The binder covered a largely hydrophobic helical face of a Rhodococcus anti-sigma factor, along with a charged patch beside it and the exposed edge of a β-strand.

Target sequence: MPSAPEPEPGGAGIPTTLSVPALHAQLPVVRMLTEMVAMHSGCTLDQVSDLKLAVDQICTLLIDAAAPASEITCRFHGGREVFDIEVTATTVRPWRPAPDSLDWRIVELLADTVSASETPSPNGETAESTVKLSIGMPA

Starting minibinder, 94 residues: DFREYLEERQRERDAPTRRPVVPPEVVSDEPPDRFVAPDPDSDEDALEAYKRMSGREFAEALPRAVAEVLRRLAAADDDAEEASSPIRVRAAPQ

Modelled complex:
């Protein structure tokens, strides 16, 4: 009998964080964790497939802009009606998604919402860039 | 369908030099305290097992699953890049 109570709403809702070197070779780890968290949170197999494609694309864009020897951090959160992924990296300036690029449009097609933000470092040499996506959870 | 197009692009990028990703093994196939018939122990894949895990079981399985993927990646690529920053994973159980 587990002694710890589980959080209730919407497929466990366990926040999960993964940090890897910002390298394309690390994407299989990111994809595997996306599968695990999404399945644990109650996403359908079709949703898991779309999330893997979206996360792969987001990480690729951020890694291409990442500062040397930096890390990419993925945060996963399954809520009652929404499953969220935030991907953060330290990027060289100036980075932002090109709104008319195919690469960014792919992310917009795979997720219900997607946004990007950045906070410049105090030195102005880099920025903390975050892409957040969300999908609706099945009822 | 654009999803089929994107999946095809991803498969091409993942080139055959890499082994298919195998999901990690289930931490526990059958909880002994549950009397409910555990017939959904699907042979299909270990992904269904994640749906059944408690938050604690999931948090314990994550580091093992990451380590297994890293082991497979290292075995598949003798020229694996030198170690950079360590990989860190954490689930925050309630």
């Amino acid at each position: 009998m587990p002694s710890a109570p589980e959080p209730e709403p919407g497929g466990a809702g366990i926040p999960t964080t993964l940090s890897v070197p910002a390298l394309h070779a690390q994407l299989p780890v990111v994809r595997m964790l996306t599968e695990m968290v999404a399945m644990h949170s109650g996403c359908t197999l079709d949703q898991v497939s779309d999330l893997k494609l979206a996360v792969d694309q987001i990480c690729t864009l951020l890694i291409d802009a990442a500062a040397p020897a930096s890390e990419i951090t993925c945060r996963f959160h399954g809520g009652r009606e929404v499953f969220d992924i935030e991907v953060t990296a330290t990027t060289v300036r100036p980075w932002r998604p090109a709104p008319d690029s195919l690469d960014w449009r792919i992310v917009e097609l795979l997720a219900d919402t997607v946004s990007a933000s950045e906070t410049p470092s105090p030195n102005g040499e880099t920025a903390e860039s975050t892409v957040k996506l969300s999908i609706g959870m099945p009822a | 369908d654009f999803r089929e197009y994107l999946e095809e692009r991803q498969r091409e990028r993942d080139a055959p030099t890499r082994r298919p990703v195998v999901p990690p093994e289930v931490v526990s196939d059958e909880p002994p305290d549950r009397f409910v018939a555990p017939d959904p122990d699907s042979d299909e894949d270990a992904l269904e097992a994640y749906k059944r895990m408690s938050g604690r079981e999931f948090a314990e399985a994550l580091p093992r699953a990451v380590a297994e993927v890293l082991r497979r990646l290292a075995a598949a690529d003798d020229d694996a890049e030198e170690a950079s920053s360590p990989i860190r994973v954490r689930a925050a159980p309630q």

The binder's first helix crossed the charged patch around target Asp50 and Leu53, its second and third helices covered the face from target Pro28 to His40, and its strand paired with target Thr17 and Ser19. Nothing was made or tested; structures and binding effects alike were computed. Each round compared a set of swaps in the binder with the baseline, the best design so far, and only improvements were carried forward.

## Round 1

Arginine in place of both Glu7 and Lys51, with histidine in place of Ala91, gave a better predicted binder and a new baseline. Arg7 hydrogen-bonded to target Ser49 and packed against Leu53, both of which glutamate had only grazed. Arg51 kept target Met39 and added hydrogen bonds to the backbone of Gly42 and Cys43. Where alanine had rested on target Thr16, His91 hydrogen-bonded to it and reached Ile14. Any of these additions may have helped.

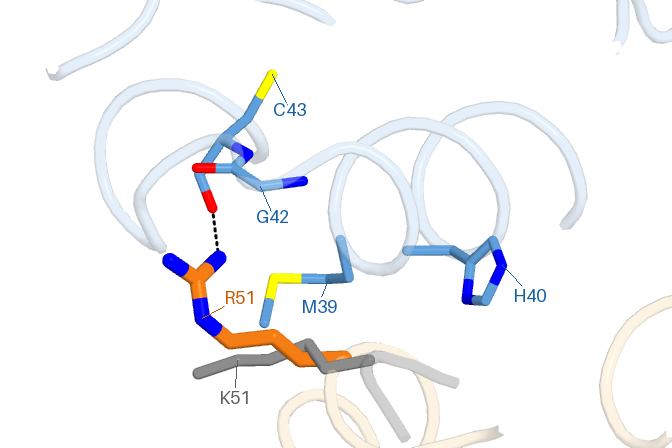
Arginine (orange) in place of Lys51 (gray), with target Met39, His40, Gly42 and Cys43 (blue). The close-ups each come from a single predicted structure, whose polar contacts are dashed; the text goes by what most predictions agree on, which may be fewer bonds.

## Round 2

The variant with glutamine in place of Met53 and valine in place of Ala92 was predicted to bind far more weakly than the baseline. Met53 had brushed target His40, and Ala92 had shared a backbone hydrogen bond with target Pro15. The variant could not be placed reliably, leaving the cause unclear.

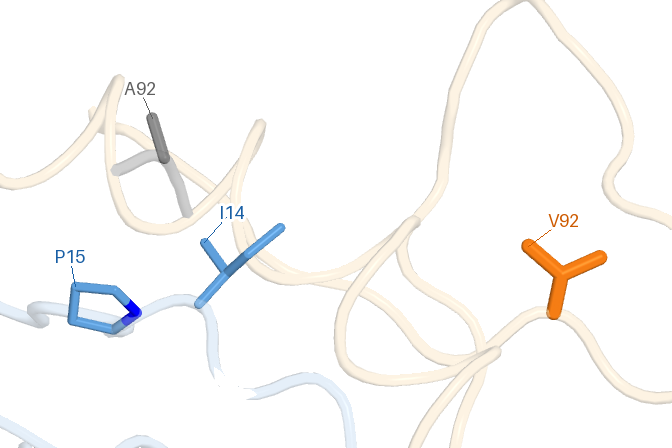
Valine in place of Ala92, laid onto the earlier pose beside target Ile14 and Pro15.

## Round 3

Valine in place of Phe2, asparagine in place of Phe58 and methionine in place of His91 sharply reduced predicted affinity. No dependable pose emerged. Phe2 had covered target Ile106, Leu109 and Leu110, and Phe58 target Met36, Val37 and His40. Losing either ring's hydrophobic packing, or the His91 hydrogen bond, could have been responsible.

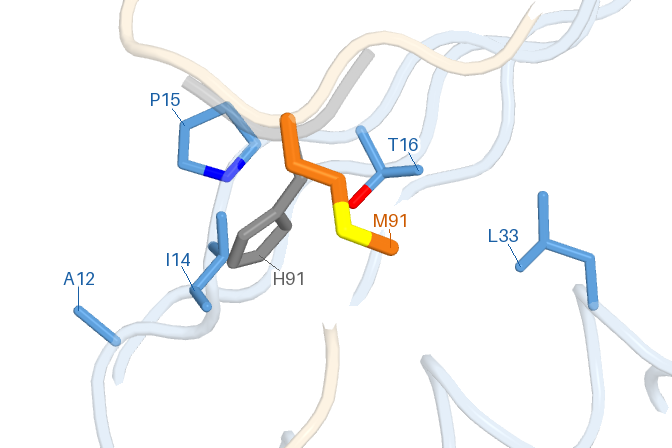
Methionine in place of His91, near target Ile14, Pro15 and Thr16.

## Round 4

Phenylalanine in place of Thr17 and arginine in place of Pro86 made a better predicted binder, and both entered the baseline. Binder Thr17 had lacked a steady partner, whereas Phe17 lay against target Pro28 and Met32, a nonpolar surface suited to a ring. Pro86 had skimmed target Ser19 and Glu71; Arg86 packed against target Pro21. Both plausibly buried more surface.

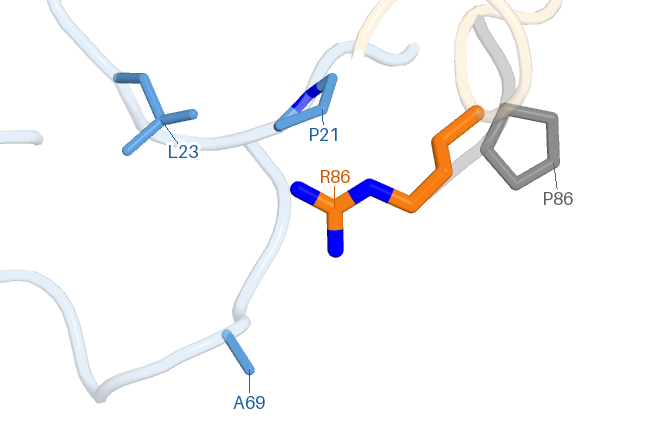
Arginine in place of Pro86, with target Pro21, Leu23 and Ala69.

## Round 5

With isoleucine in place of Met53 and tyrosine in place of Arg90, the variant was a weaker predicted binder. Position 53 stayed marginal, while Tyr90 kept the backbone bond to target Thr17 and added packing there. Binder Leu47 and Arg51 lost some packing, but the contacts offered no clear explanation.

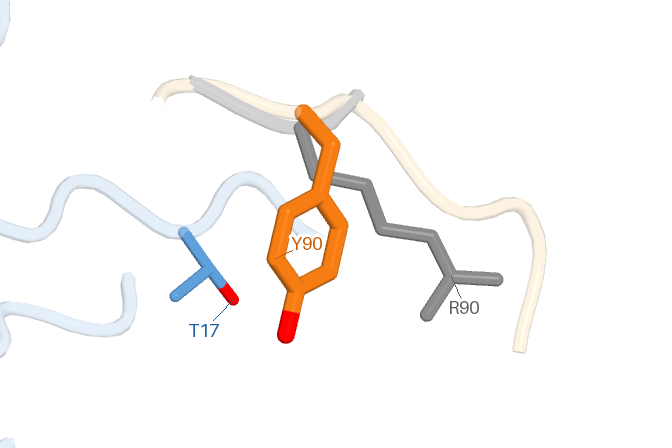
Tyrosine in place of Arg90, beside target Thr17.

## Round 6

Lysine in place of Ala83, glutamate in place of Ile87 and alanine in place of Pro93 lowered computed affinity. The pose shifted, and none of the new residues held a steady contact. Ala83 and Pro93 had been peripheral, but Ile87 had rested on target Val20, so a charge at that hydrophobic spot was a plausible cause.

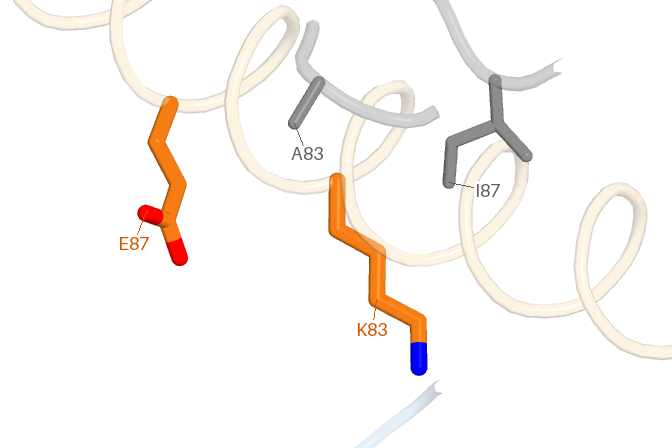
Glutamate in place of Ile87 and lysine in place of Ala83, with the old binder laid onto the new pose.

## Round 7

Threonine in place of Leu62 and glutamine in place of Arg88 gave a poorer predicted binder. Position 62 still met target Leu33 and Met36, and position 88 kept its backbone bond to target Ser19. The contacts thus explained little, although small, polar threonine may suit those greasy neighbours less well.

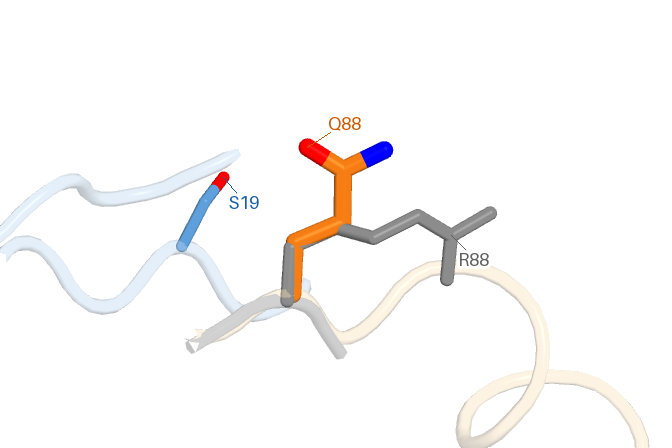
Glutamine in place of Arg88, beside target Ser19.

## Round 8

The variant carrying valine in place of Phe58 and threonine in place of Val89 was modelled as a far weaker binder. Its placement was uncertain. Val89 had only skirted the target strand, whereas Phe58 had sat against target Met36, Val37 and His40. This second large loss on replacing Phe58 suggested that its ring mattered, though neither round isolated it.

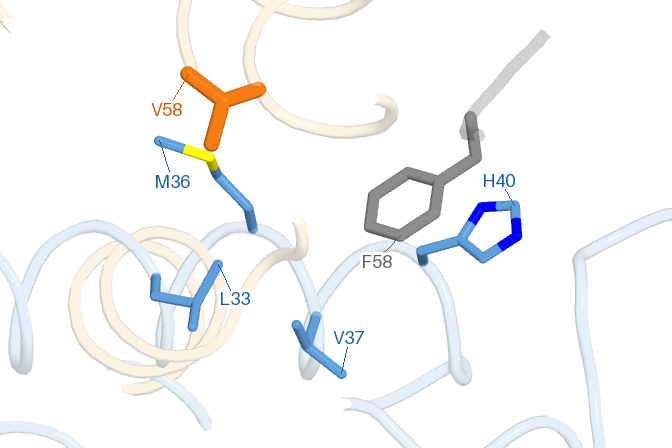
Valine in place of Phe58, laid onto the earlier pose near target Leu33, Met36, Val37 and His40.

## Round 9

Leucine in place of both Asp14 and Ile87, with isoleucine in place of Ala92, greatly reduced predicted affinity. In a shifted pose, Leu87 kept target Val20 and added Val29, and Ile92 retained the backbone bond to target Pro15. Leu14, however, could not replace aspartate's salt bridge to target Arg31, perhaps the costliest change.

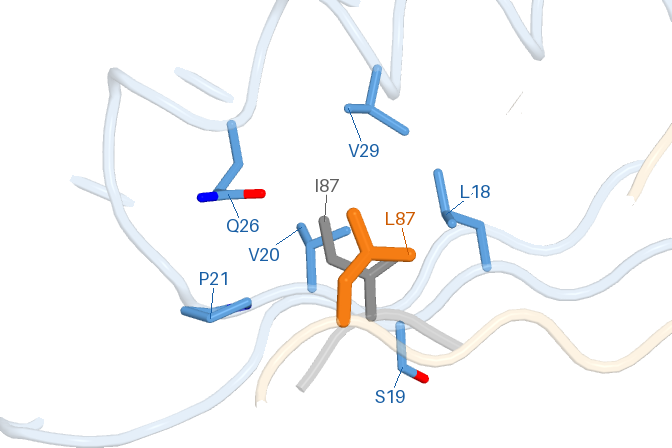
Leucine in place of Ile87, near target Leu18, Val20 and Val29.

## Round 10

Leucine in place of Glu48 and methionine in place of Leu70 left predicted binding on par with the baseline. Position 48 loosened against target Met39, and position 70 lost a faint contact with target Val29. Neither contact appeared essential.

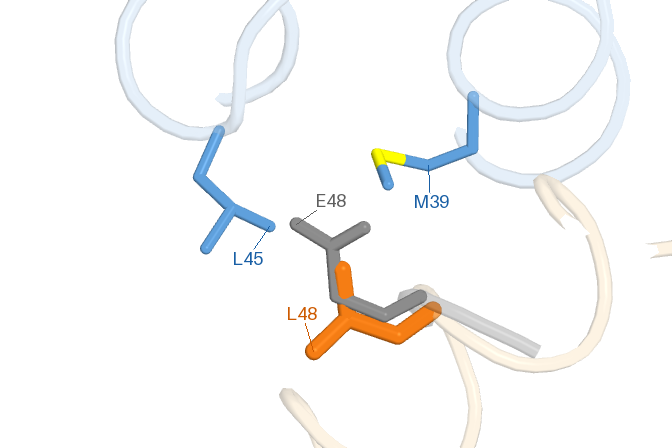
Leucine in place of Glu48, with target Met39 and Leu45.

## Round 11

The variant with lysine in place of Arg86 and proline in place of His91 was expected to bind more weakly. Lys86 preserved the packing against target Pro21. Pro91 lost histidine's contacts with target Ile14 and Thr16 and merely grazed Pro15. Proline also lacks a backbone NH and fits strands poorly, making it the likelier cause.

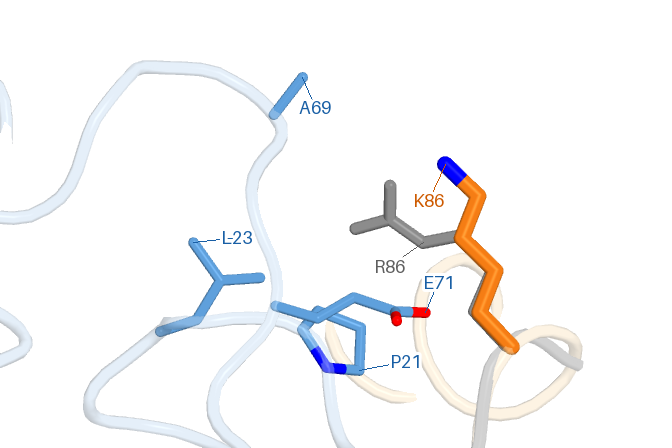
Lysine in place of Arg86, with target Pro21, Leu23, Ala69 and Glu71.

## Round 12

Tryptophan in place of Tyr50 and tyrosine in place of Arg51 were about neutral for predicted affinity. Position 50 lost target Met36 and His40; position 51 kept target Met39 but lost its hydrogen bonds. New contacts from binder Arg7 and Gln10 may have compensated.

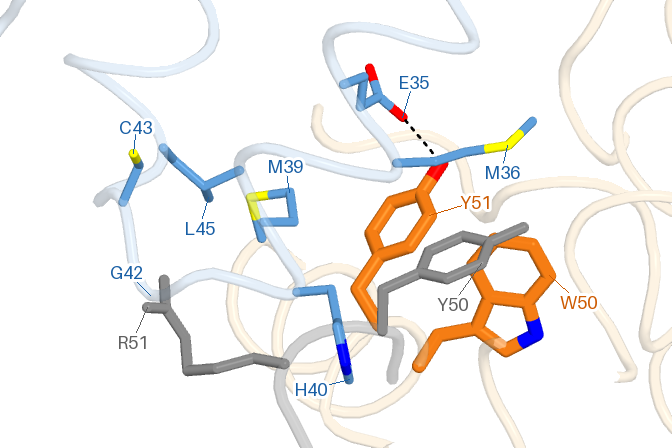
Tyrosine in place of Arg51 and tryptophan in place of Tyr50, near target Met36, Met39 and His40.

## Round 13

Leucine in place of Gln10 and alanine in place of Leu47 gave a binder predicted to match the baseline, so neither was kept. Leu10 still lay against target Lys52 and Leu53, but traded Arg31 for Ser49 and lost the hydrogen bond to the Lys52 backbone. Ala47 kept target Met39 while losing Glu35 and Leu45. The effects may have been small or offsetting.

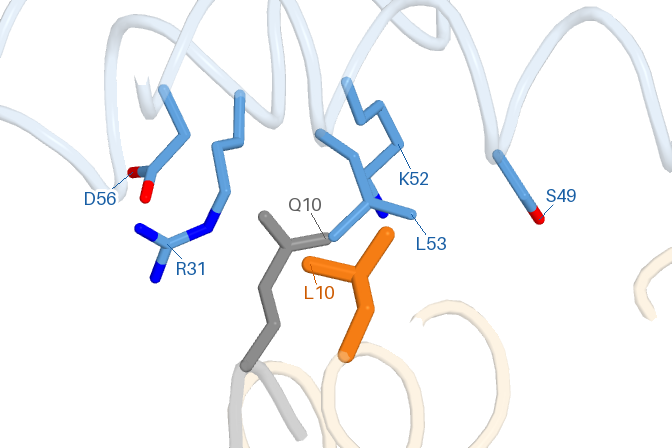
Leucine in place of Gln10, with target Arg31, Ser49, Lys52 and Leu53.

## Round 14

The variant with leucine in place of both Gln10 and Val89 was a stronger predicted binder and became the baseline. Leu10 retained glutamine's packing against target Arg31, Lys52 and Leu53. Where valine had hardly reached the target, the longer Leu89 met target Leu18 and Leu33. That hydrophobic fit plausibly helped, although a contribution from Leu10 could not be excluded.

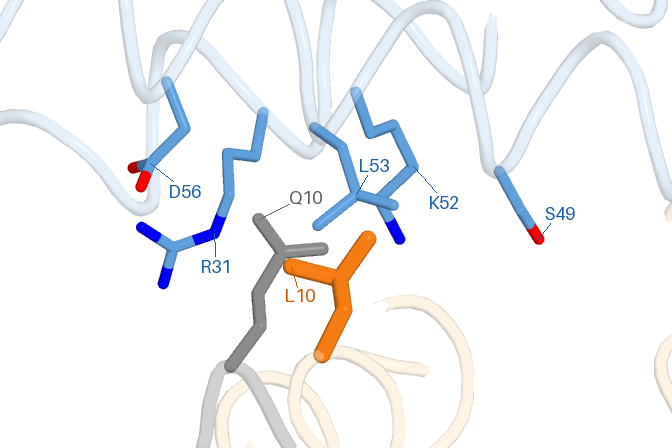
Leucine in place of Gln10, among target Arg31, Lys52, Leu53 and Asp56.

## Round 15

Lysine in place of Arg7 and glycine in place of Leu89 cut computed affinity severely. Lys7 kept the salt bridge to target Asp50 but lost the one to Asp46. Gly89 made no steady contact, the pose moved, and binder residues 86 to 88 lost contacts with target Ser19 through Pro21. Flexible glycine may have loosened that whole segment.

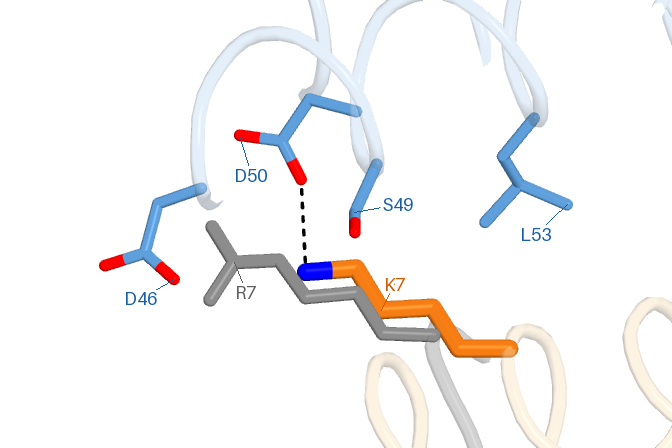
Lysine in place of Arg7, with target Asp46, Ser49, Asp50 and Leu53.

## Round 16

Tyrosine in place of Phe35 and proline in place of His91 made a far poorer predicted binder. Position 35 had no steady target contact in either form, while Pro91 again gave up target Ile14 and Thr16. The contacts did not explain why the drop exceeded that of round 11.

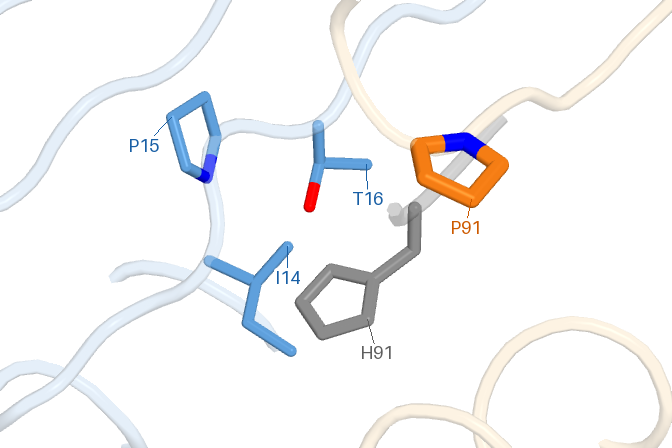
Proline in place of His91, with target Ile14, Pro15 and Thr16.

## Round 17

With leucine in place of Val27 and tyrosine in place of Phe35, the variant was modelled as equivalent to the baseline. Neither loop position steadily touched the target before or after. Tolerance of Tyr35 here pointed to proline as the main problem in round 16.

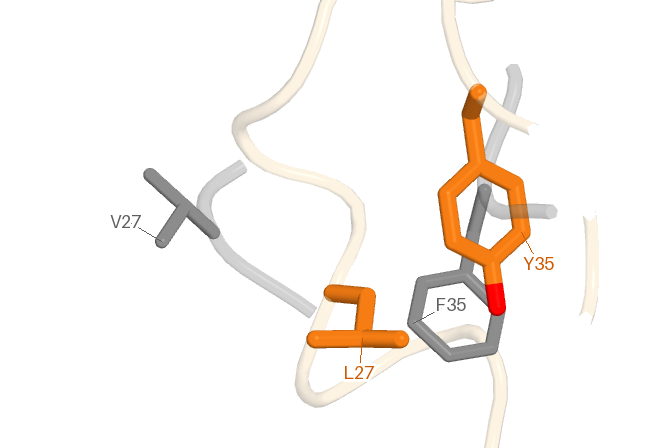
Leucine in place of Val27 and tyrosine in place of Phe35, with the old binder laid onto the new pose.

## Round 18

Phenylalanine in place of both Leu70 and Arg88 reduced predicted affinity. Position 70 still met target Val29. Phe88 kept the backbone bond to target Ser19 and leaned on target Thr17, but forfeited the salt bridge to target Glu71. That loss may have mattered, even though binder Arg86 picked up the same partner.

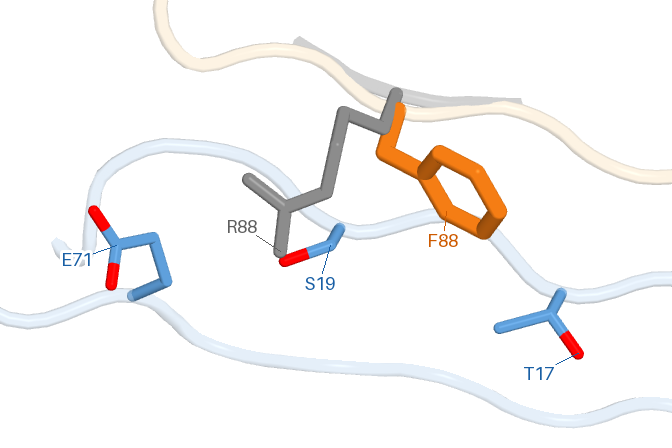
Phenylalanine in place of Arg88, with target Thr17, Ser19 and Glu71.

## What the predictions favored

The best design came from round 14 and was predicted to bind far better than the start. It carried Arg7, Leu10, Phe17, Arg51, Arg86, Leu89 and His91.

Final sequence: DFREYLRERLRERDAPFRRPVVPPEVVSDEPPDRFVAPDPDSDEDALEAYRRMSGREFAEALPRAVAEVLRRLAAADDDAEEASSRIRLRHAPQ

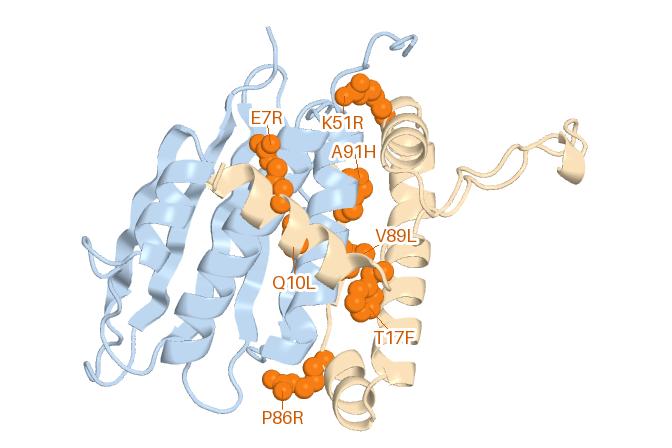
The final complex, with the target pale blue, the binder pale orange and side chains changed from the start as orange spheres.

Because swaps came in groups, preferences at single positions remained inferences. At the charged patch, the predictions favored complementary charges: binder Arg7 against target Asp46 and Asp50, and binder Asp14 against target Arg31. On the helical face they favored large hydrophobic side chains, with binder Phe17 on target Pro28 and Met32, and binder Phe58 and Leu62 around target Met36.

Along the strand edge, they favored backbone pairing supported by aliphatic residues at binder positions 87 and 89, Arg88 near target Glu71, and His91 hydrogen-bonded to target Thr16. Binder positions 27, 35, 47, 48, 50 and 51 appeared more tolerant. The changes to avoid, on these predictions, were shrinking Phe58, removing the charge at 14 or 88, adding a charge at 87, and putting glycine or proline into the binder's strand.